The target is the NadR/Ttd14 AAA domain-containing protein from Alphaproteobacteria.

Target sequence: MIMHADNLFIITGGPGAGKTTLLEAASAAGIRVGQEAARAIIQSQTAIDGPAVHWRDKALFAELMLDRDIQTFQALSASSEAALNDRGIPDLVAYARMFPLAYDAHFRRAAELYRYNPIVFFAPPWREIFVTDAERIEGWEHAVSVYAPMRDVYAELGYRIVELPKVPVAERLAFVRDVIANA

Starting binder sequence: MSRRKKRALEEAAEAIVRVLRDIIENSTDFSDEEREFLRQQLRELQSIYRRFRRLAAADDDSDDNAALNAVADELKQKLLEIYFEYAFLFKD

Modelled complex:
């Protein structure tokens, strides 16, 4: 009973990649955007002195992120209009691999059940503090493997990774719109 | 360990230290408890990095320095952990 949301495209990547700026530009241009769950959960939990934050209870935090991501998937898949999702359930599979949880099989099952468009936009780091040049980028990635856990999860799940170009946000948005239009 | 691999790890560690310091000092999105968690992560990373630098400075660039390889693996793991926390916690 696989749920396909072919109009829902994931944008993912690491810090310093300009993903937030791109998603803000997309929203300003009228594209629906699904918000990532982590900061919203931290805000709501902090307001009630709750335990479900990553520095108190990672497993509970991860469960709330998963539930929120499923709800966002369901809400945005309810219409045929294209939407961009700020990360997705596969990012939680990567999270569960990095931080051991007592029970984690359901993250993989959710990633198999709730299927985004096969095209995933990957925002590589392009800020000066993370990236110096192409040769150093390869050396840095090889040495630390910062992209590999996320890329591995998406590839294992059968998604096609498309790297966002390292260009100003308006051109990045145009690239994304072109890919969506031809999907 | 090759000079290229040593340099790559140094650059990654120094970049993450710089990012963490900036966030700890300048971000308005983080509670005092979150900032203290990040300070603890930064202290731990810097401790591992200092050990790595000492061993790397004494190394003859061979692939058979077990002590250096072990601390390099510890450094890589810590950088990945911070990267994933950072990737899920911060708007960029």
């Amino acid at each position: 009973m696989i749920m396909h949301a072919d109009n829902l495209f994931i944008i993912t990547g690491g810090p310093g990649a300009g993903k937030t700026t791109l998603l803000e530009a997309a929203s300003a241009a009228g594209i629906r955007v699904g918000q990532e769950a982590a900061r919203a959960i931290i805000q709501s939990q902090t307001a009630i002195d709750g335990p479900a934050v990553h520095w108190r209870d990672k497993a509970l935090f991860a469960e709330l992120m998963l539930d929120r991501d499923i709800q966002t998937f369901q809400a945005l898949s309810a219409s045929s209009e294209a939407a961009l999702n700020d990360r997705g359930i596969p990012d939680l599979v990567a999270y569960a691999r990095m931080f051991p949880l007592a029970y984690d099989a359901h993250f993989r099952r959710a990633a198999e059940l709730y299927r985004y468009n096969p095209i995933v936009f990957f925002a590589p780091p392009w800020r000066e503090i993370f990236v110096t040049d192409a040769e150093r980028i390869e050396g840095w990635e090889h040495a630390v493997s910062v992209y590999a856990p996320m890329r591995d999860v998406y590839a294992e799940l059968g998604y096609r990774i498309v790297e966002l170009p390292k260009v100003p946000v308006a051109e990045r948005l145009a690239f994304v719109r072109d890919v969506i239009a031809n999907a | 360990m090759s000079r290229r691999k040593k340099r790559a790890l140094e650059e990654a560690a120094e970049a993450i230290v710089r990012v963490l310091r900036d966030i700890i000092e300048n971000s308005t999105d983080f509670s005092d408890e979150e900032r203290e968690f990040l300070r603890q992560q930064l202290r731990e990373l810097q401790s591992i990095y200092r050990r790595f630098r000492r061993l790397a400075a004494a190394d003859d660039d061979s692939d058979d320095n077990a002590a250096l390889n072990a601390v390099a693996d510890e450094l890589k793991q810590k950088l990945l952990e911070i990267y994933f926390e950072y990737a899920f916690l911060f708007k960029d």

All structures and binding changes here are computed predictions, not measurements.

## Candidate 1

Q: How does E33W+F37T compare with the starting binder in affinity?

A: Predicted affinity is about the same, so the start remains the current lead. In the binder's second helix, E33 loses its salt bridge to target R56 and hydrogen bond to W55, and F37 its packing against target H54 and W55. Neither replacement makes steady contact, but the binder shifts, which may compensate.

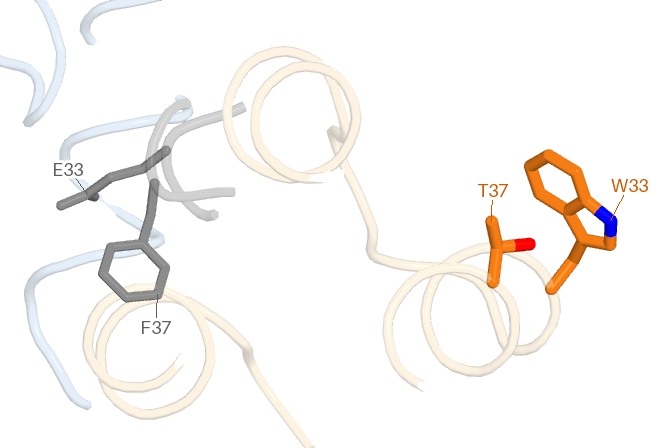
E33W+F37T, with the old binder overlaid on the new pose: old side chains are gray, new ones orange, and target residues, blue elsewhere, too distant to draw. These views use one predicted model apiece and draw its polar contacts as dashes; the description keeps to bonds found in a majority of the models.

## Candidate 2

Q: Does A12W hold the target more firmly than the current lead?

A: No, just as firmly in the prediction, and it is not kept. This first-helix position trades contact with target W140 for V144, so the larger side chain seems only to relocate its packing.

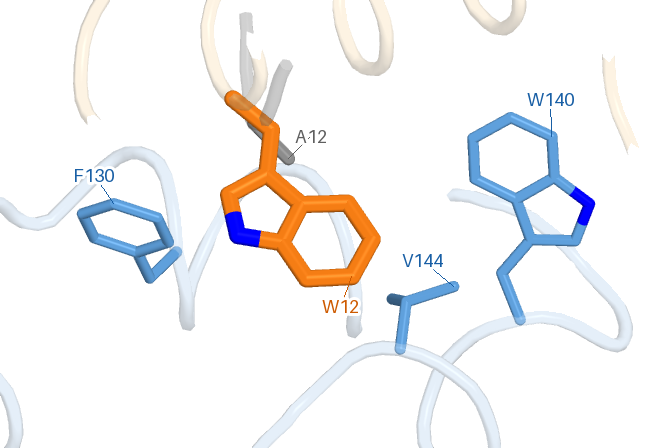
A12W with target F130, W140 and V144.

## Candidate 3

Q: Is it correct that A12V outperforms the current lead?

A: No, modelled binding is on par, and alanine stays. Valine loses the contact with target W140 and finds no steady substitute. Together with the tryptophan result, this suggests that binder position 12 contributes little.

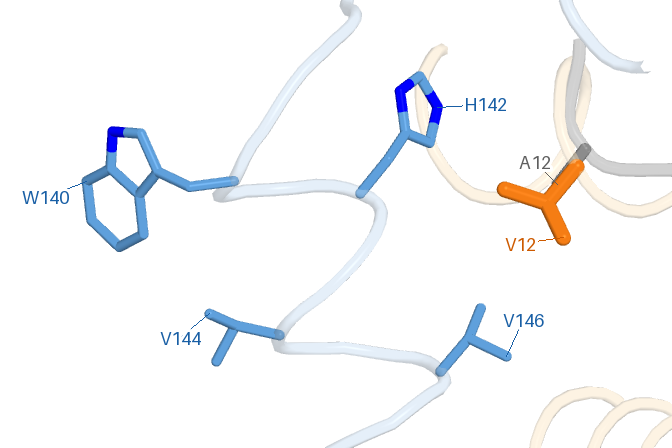
A12V with target W140, H142 and V144.

## Candidate 4

Q: Does S31P cost any binding?

A: No, it gains predicted binding and becomes the current lead. In the loop before the binder's second helix, serine only grazes target W55, whereas proline rests against T46. Binder E34 also gains a hydrogen bond to target H54. Proline's ring may both supply nonpolar surface and steady the loop.

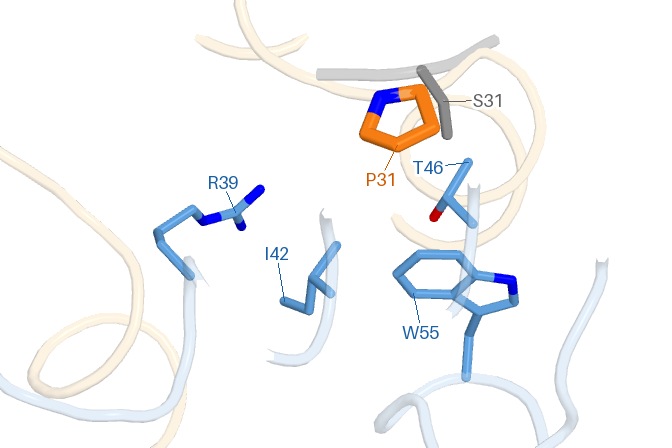
S31P with target I42, T46 and W55.

## Candidate 5

Q: Should we expect P31A+E33N to improve the binder?

A: No, expect a decline, so neither is kept. Alanine gives up proline's contact with target T46. The shorter, neutral asparagine loses the salt bridge to target R56 and hardly reaches W55. Candidate 1 tolerates losing E33, which points toward the missing proline, though this pair cannot separate the effects.

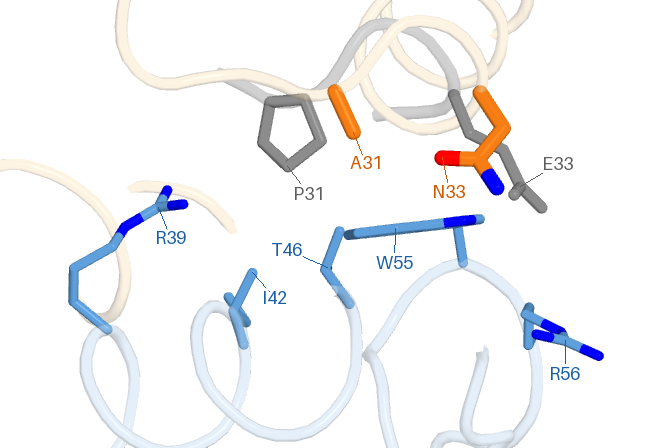
P31A+E33N with target T46, W55 and R56.

## Candidate 6

Q: How does E34L+F88W compare with the current lead?

A: It falls short in predicted affinity and is dropped. Leucine cannot keep E34's salt bridge to target R39 or hydrogen bond to H54. In the binder's third helix, F88 nestles among target R87, D91, L92 and Y95, while tryptophan lies against A38, R39 and I42, perhaps too large for the original site. Either substitution could be responsible.

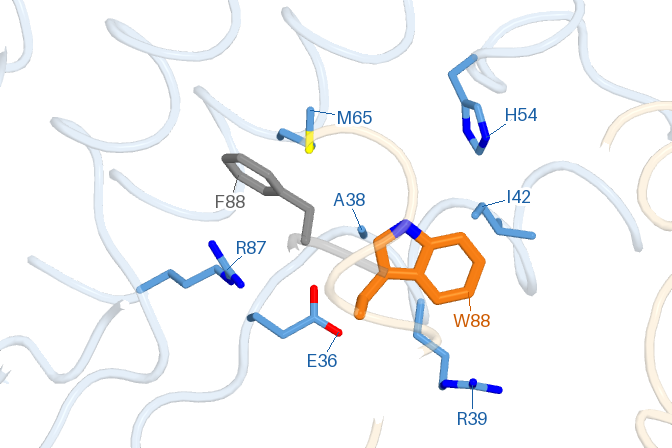
F88W with target A38, R39, I42 and R87.

## Candidate 7

Q: Does A8T+V19I leave the target more firmly bound?

A: No, the computed hold is similar, and the current lead stands. These first-helix positions lose their contacts with target G139 and F130 respectively, suggesting that both contacts are dispensable.

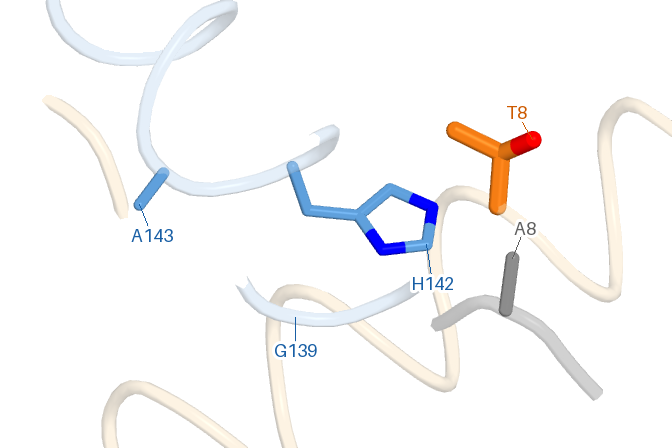
A8T with target G139, H142 and A143.

## Candidate 8

Q: Is it fair to say that K91T outperforms the current lead?

A: No, they are predicted to be level, so lysine stays. In the binder's tail, K91 forms salt bridges with target E36 and D86, whereas threonine merely brushes T20. Such bridges may barely repay the cost of pulling charges out of water.

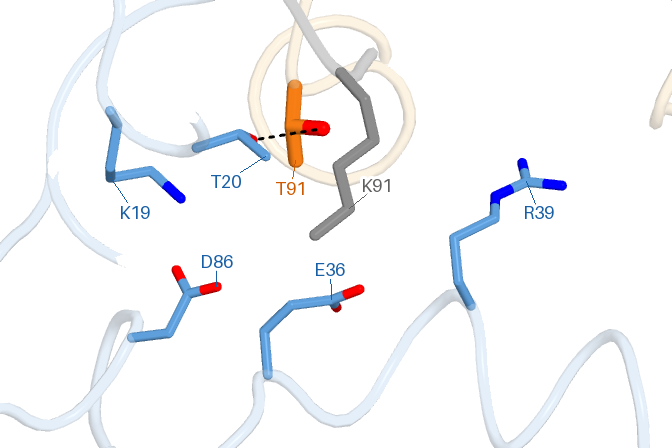
K91T with target T20, E36 and D86.

## Candidate 9

Q: Does Y83Q+F84M cost anything in binding?

A: No, predicted binding improves greatly, making this the current lead. In the binder's third helix, Y83 lies against target P15, W126 and V146. Glutamine instead touches target I129 and V146 and hydrogen-bonds to the backbone of V144 and V146. Methionine keeps F84's contacts with target A94, Y95, M98 and M150, exchanging P149 for F99 and V146.

An amide suits exposed backbone, and a flexible nonpolar chain may fit this hydrophobic pocket better than a rigid ring. Neither substitution is tested alone, so the gain belongs to the pair.

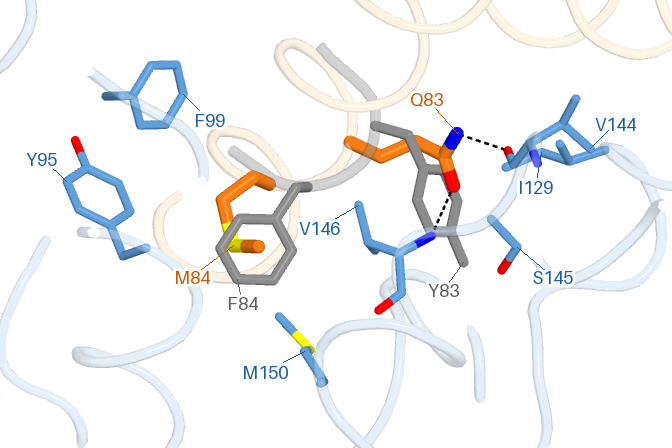
Y83Q+F84M with target Y95, F99, V144, V146 and M150.

## Candidate 10

Q: If we introduce F37Y, should the binder improve?

A: No meaningful change is expected, and it is not adopted. The ring still lies against target H54 and W55, and its hydroxyl adds a hydrogen bond to K58. Binder E85 meanwhile loses its hydrogen bond and packing with target Y95, possibly cancelling the benefit.

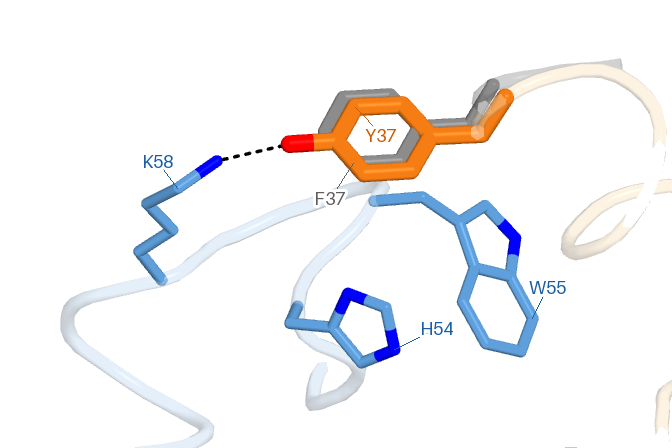
F37Y with target H54, W55 and K58.

## Candidate 11

Q: How does V19Y+E85N measure up against the current lead?

A: Its modelled affinity is lower, so it is set aside. Tyrosine reaches target W126, where valine has no stable partner. Asparagine keeps E85's hydrogen bond to target H54 but loses the K58 salt bridge and the Y95 and F99 contacts. Lost charge and reach are a plausible cause, though tyrosine may contribute.

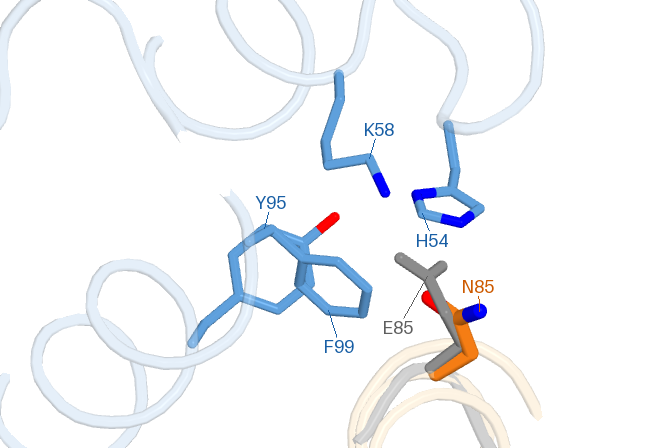
E85N with target H54, K58, Y95 and F99.

## Candidate 12

Q: Does A15L+E34D grip the target more firmly?

A: No, less firmly in the prediction, and the current lead stays. Leucine reaches target W126, whereas alanine only skims E128 and I129. Aspartate retains E34's charge and hydrogen bond to target H54 but loses the R39 salt bridge. It may be too short, although its effect is not isolated.

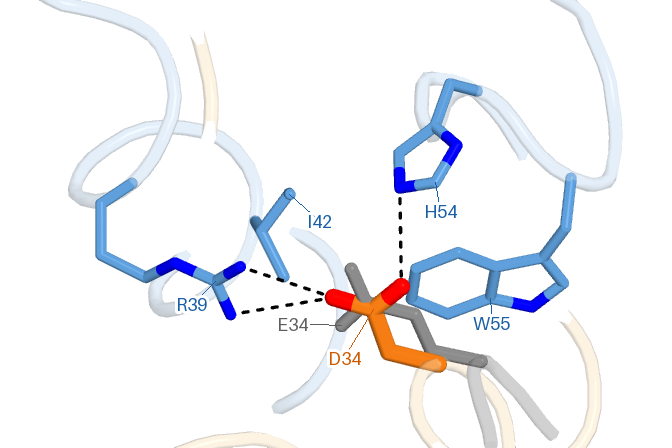
E34D with target R39, H54 and W55.

## Candidate 13

Q: Is it correct that F30I+L89T outperforms the current lead?

A: Yes, it is predicted to bind better and takes over as the current lead. In the binder's loop, isoleucine keeps little of F30's packing against target R39. In the third helix, position 89 leaves target H54 for I42 and regains a backbone hydrogen bond to R39, seen in the starting binder. Smaller side chains may ease the fit around target R39, but the contacts do not clearly explain the gain.

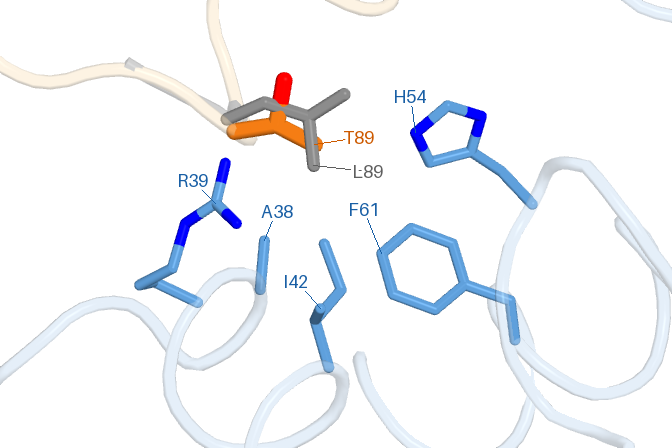
L89T with target R39, I42 and H54.

## Candidate 14

Q: Does K5D+R18Y cost any binding?

A: No, computed binding holds, though the pair is not carried forward. Aspartate loses K5's packing against target I137 and W140, and tyrosine loses R18's faint contact with target E128. Again, the binder's first helix appears tolerant.

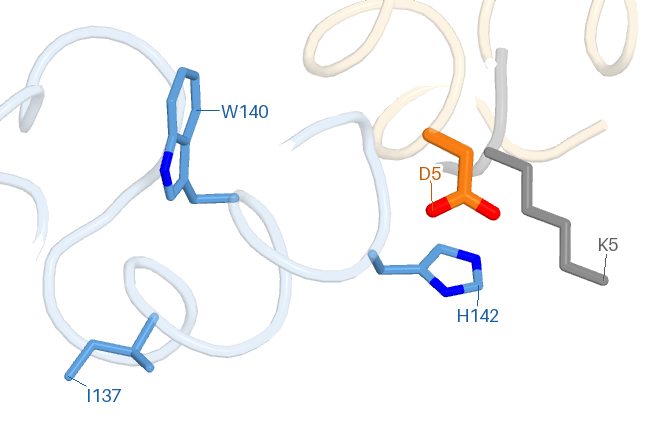
K5D with target I137, W140 and H142.

## Candidate 15

Q: Should we expect an improvement from F37L+E85R?

A: No, expect a large decline, and both are discarded. Leucine loses F37's contacts with target H54 and W55. Arginine touches target W55 but gives up E85's bonds to K58 and Y95. Since candidate 1 tolerates losing F37, reversing the charge near target K58 is the likelier cause.

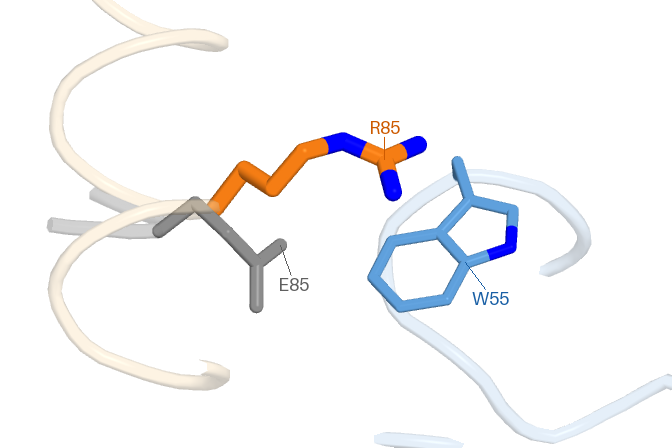
E85R with target W55, the old binder overlaid on the new pose.

## Candidate 16

Q: How does I30D+Q83I compare with the current lead?

A: It falls far short in predicted affinity and is rejected. The binder cannot be placed reliably, so its new contacts are unknown. Isoleucine's side chain cannot make Q83's hydrogen bonds to the backbone of target V144 and V146, while aspartate adds charge where I30 grazes target R39. Either could matter.

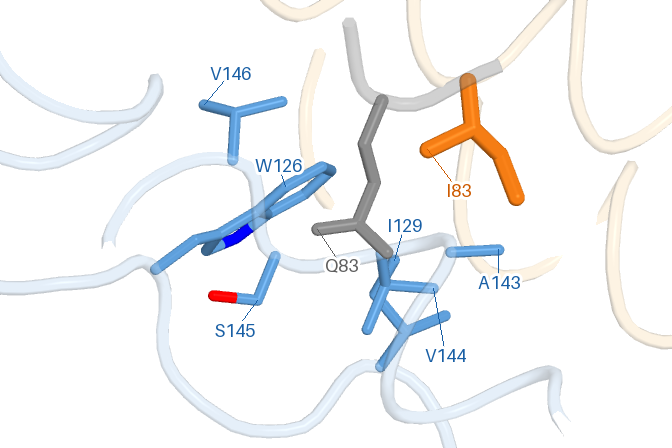
Q83I with target V144, S145 and V146.

## Candidate 17

Q: Does D92N leave the target more firmly bound?

A: No, about as firmly in the model, so aspartate stays. The binder's last residue, D92, hydrogen-bonds to the target backbone from A17 to T20. Asparagine holds the same stretch through its own backbone and adds a hydrogen bond to target R87, suggesting that the side-chain charge is not essential.

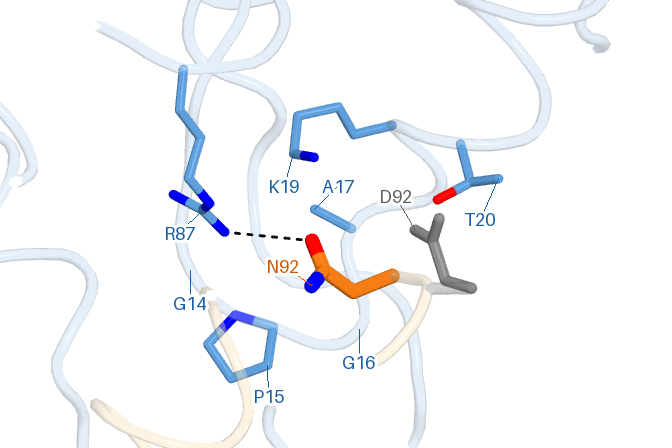
D92N with target A17, K19, T20 and R87.

## What the predictions favor

The best design is candidate 13, which carries F30I+S31P+Y83Q+F84M+L89T and is predicted to bind far better than the start.

Final sequence: MSRRKKRALEEAAEAIVRVLRDIIENSTDIPDEEREFLRQQLRELQSIYRRFRRLAAADDDSDDNAALNAVADELKQKLLEIQMEYAFTFKD

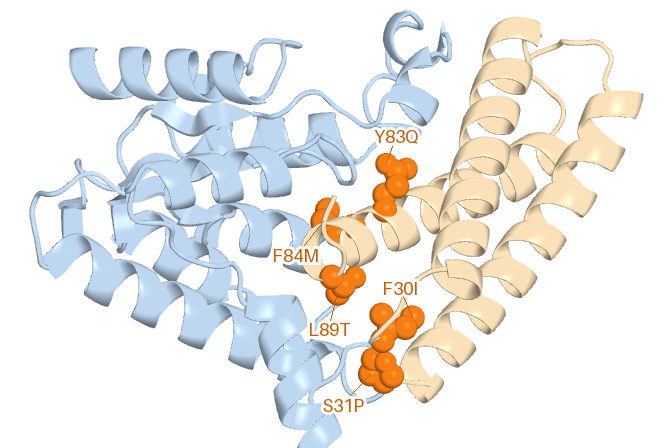
The final complex, with the target pale blue, the binder pale orange and side chains that differ from the start as orange spheres.

The predictions favor an interface carried by the binder's third helix: an amide at 83 for the backbone of target V144 and V146, paired with a flexible hydrophobic residue at 84 for the pocket around target Y95 and M98. They also favor glutamate at 85 facing target K58, and phenylalanine at 88 against target L92 and Y95. Around target R39, I42 and T46, the preferred binder has proline at 31, glutamate at 34, and I30 together with T89.

The binder's first helix and tail accept several substitutions without predicted gain. The changes to avoid, each seen only within a pair, are removing the charge at 85, shortening or neutralizing 34, enlarging 88, giving up proline at 31, and combining aspartate at 30 with a nonpolar residue at 83.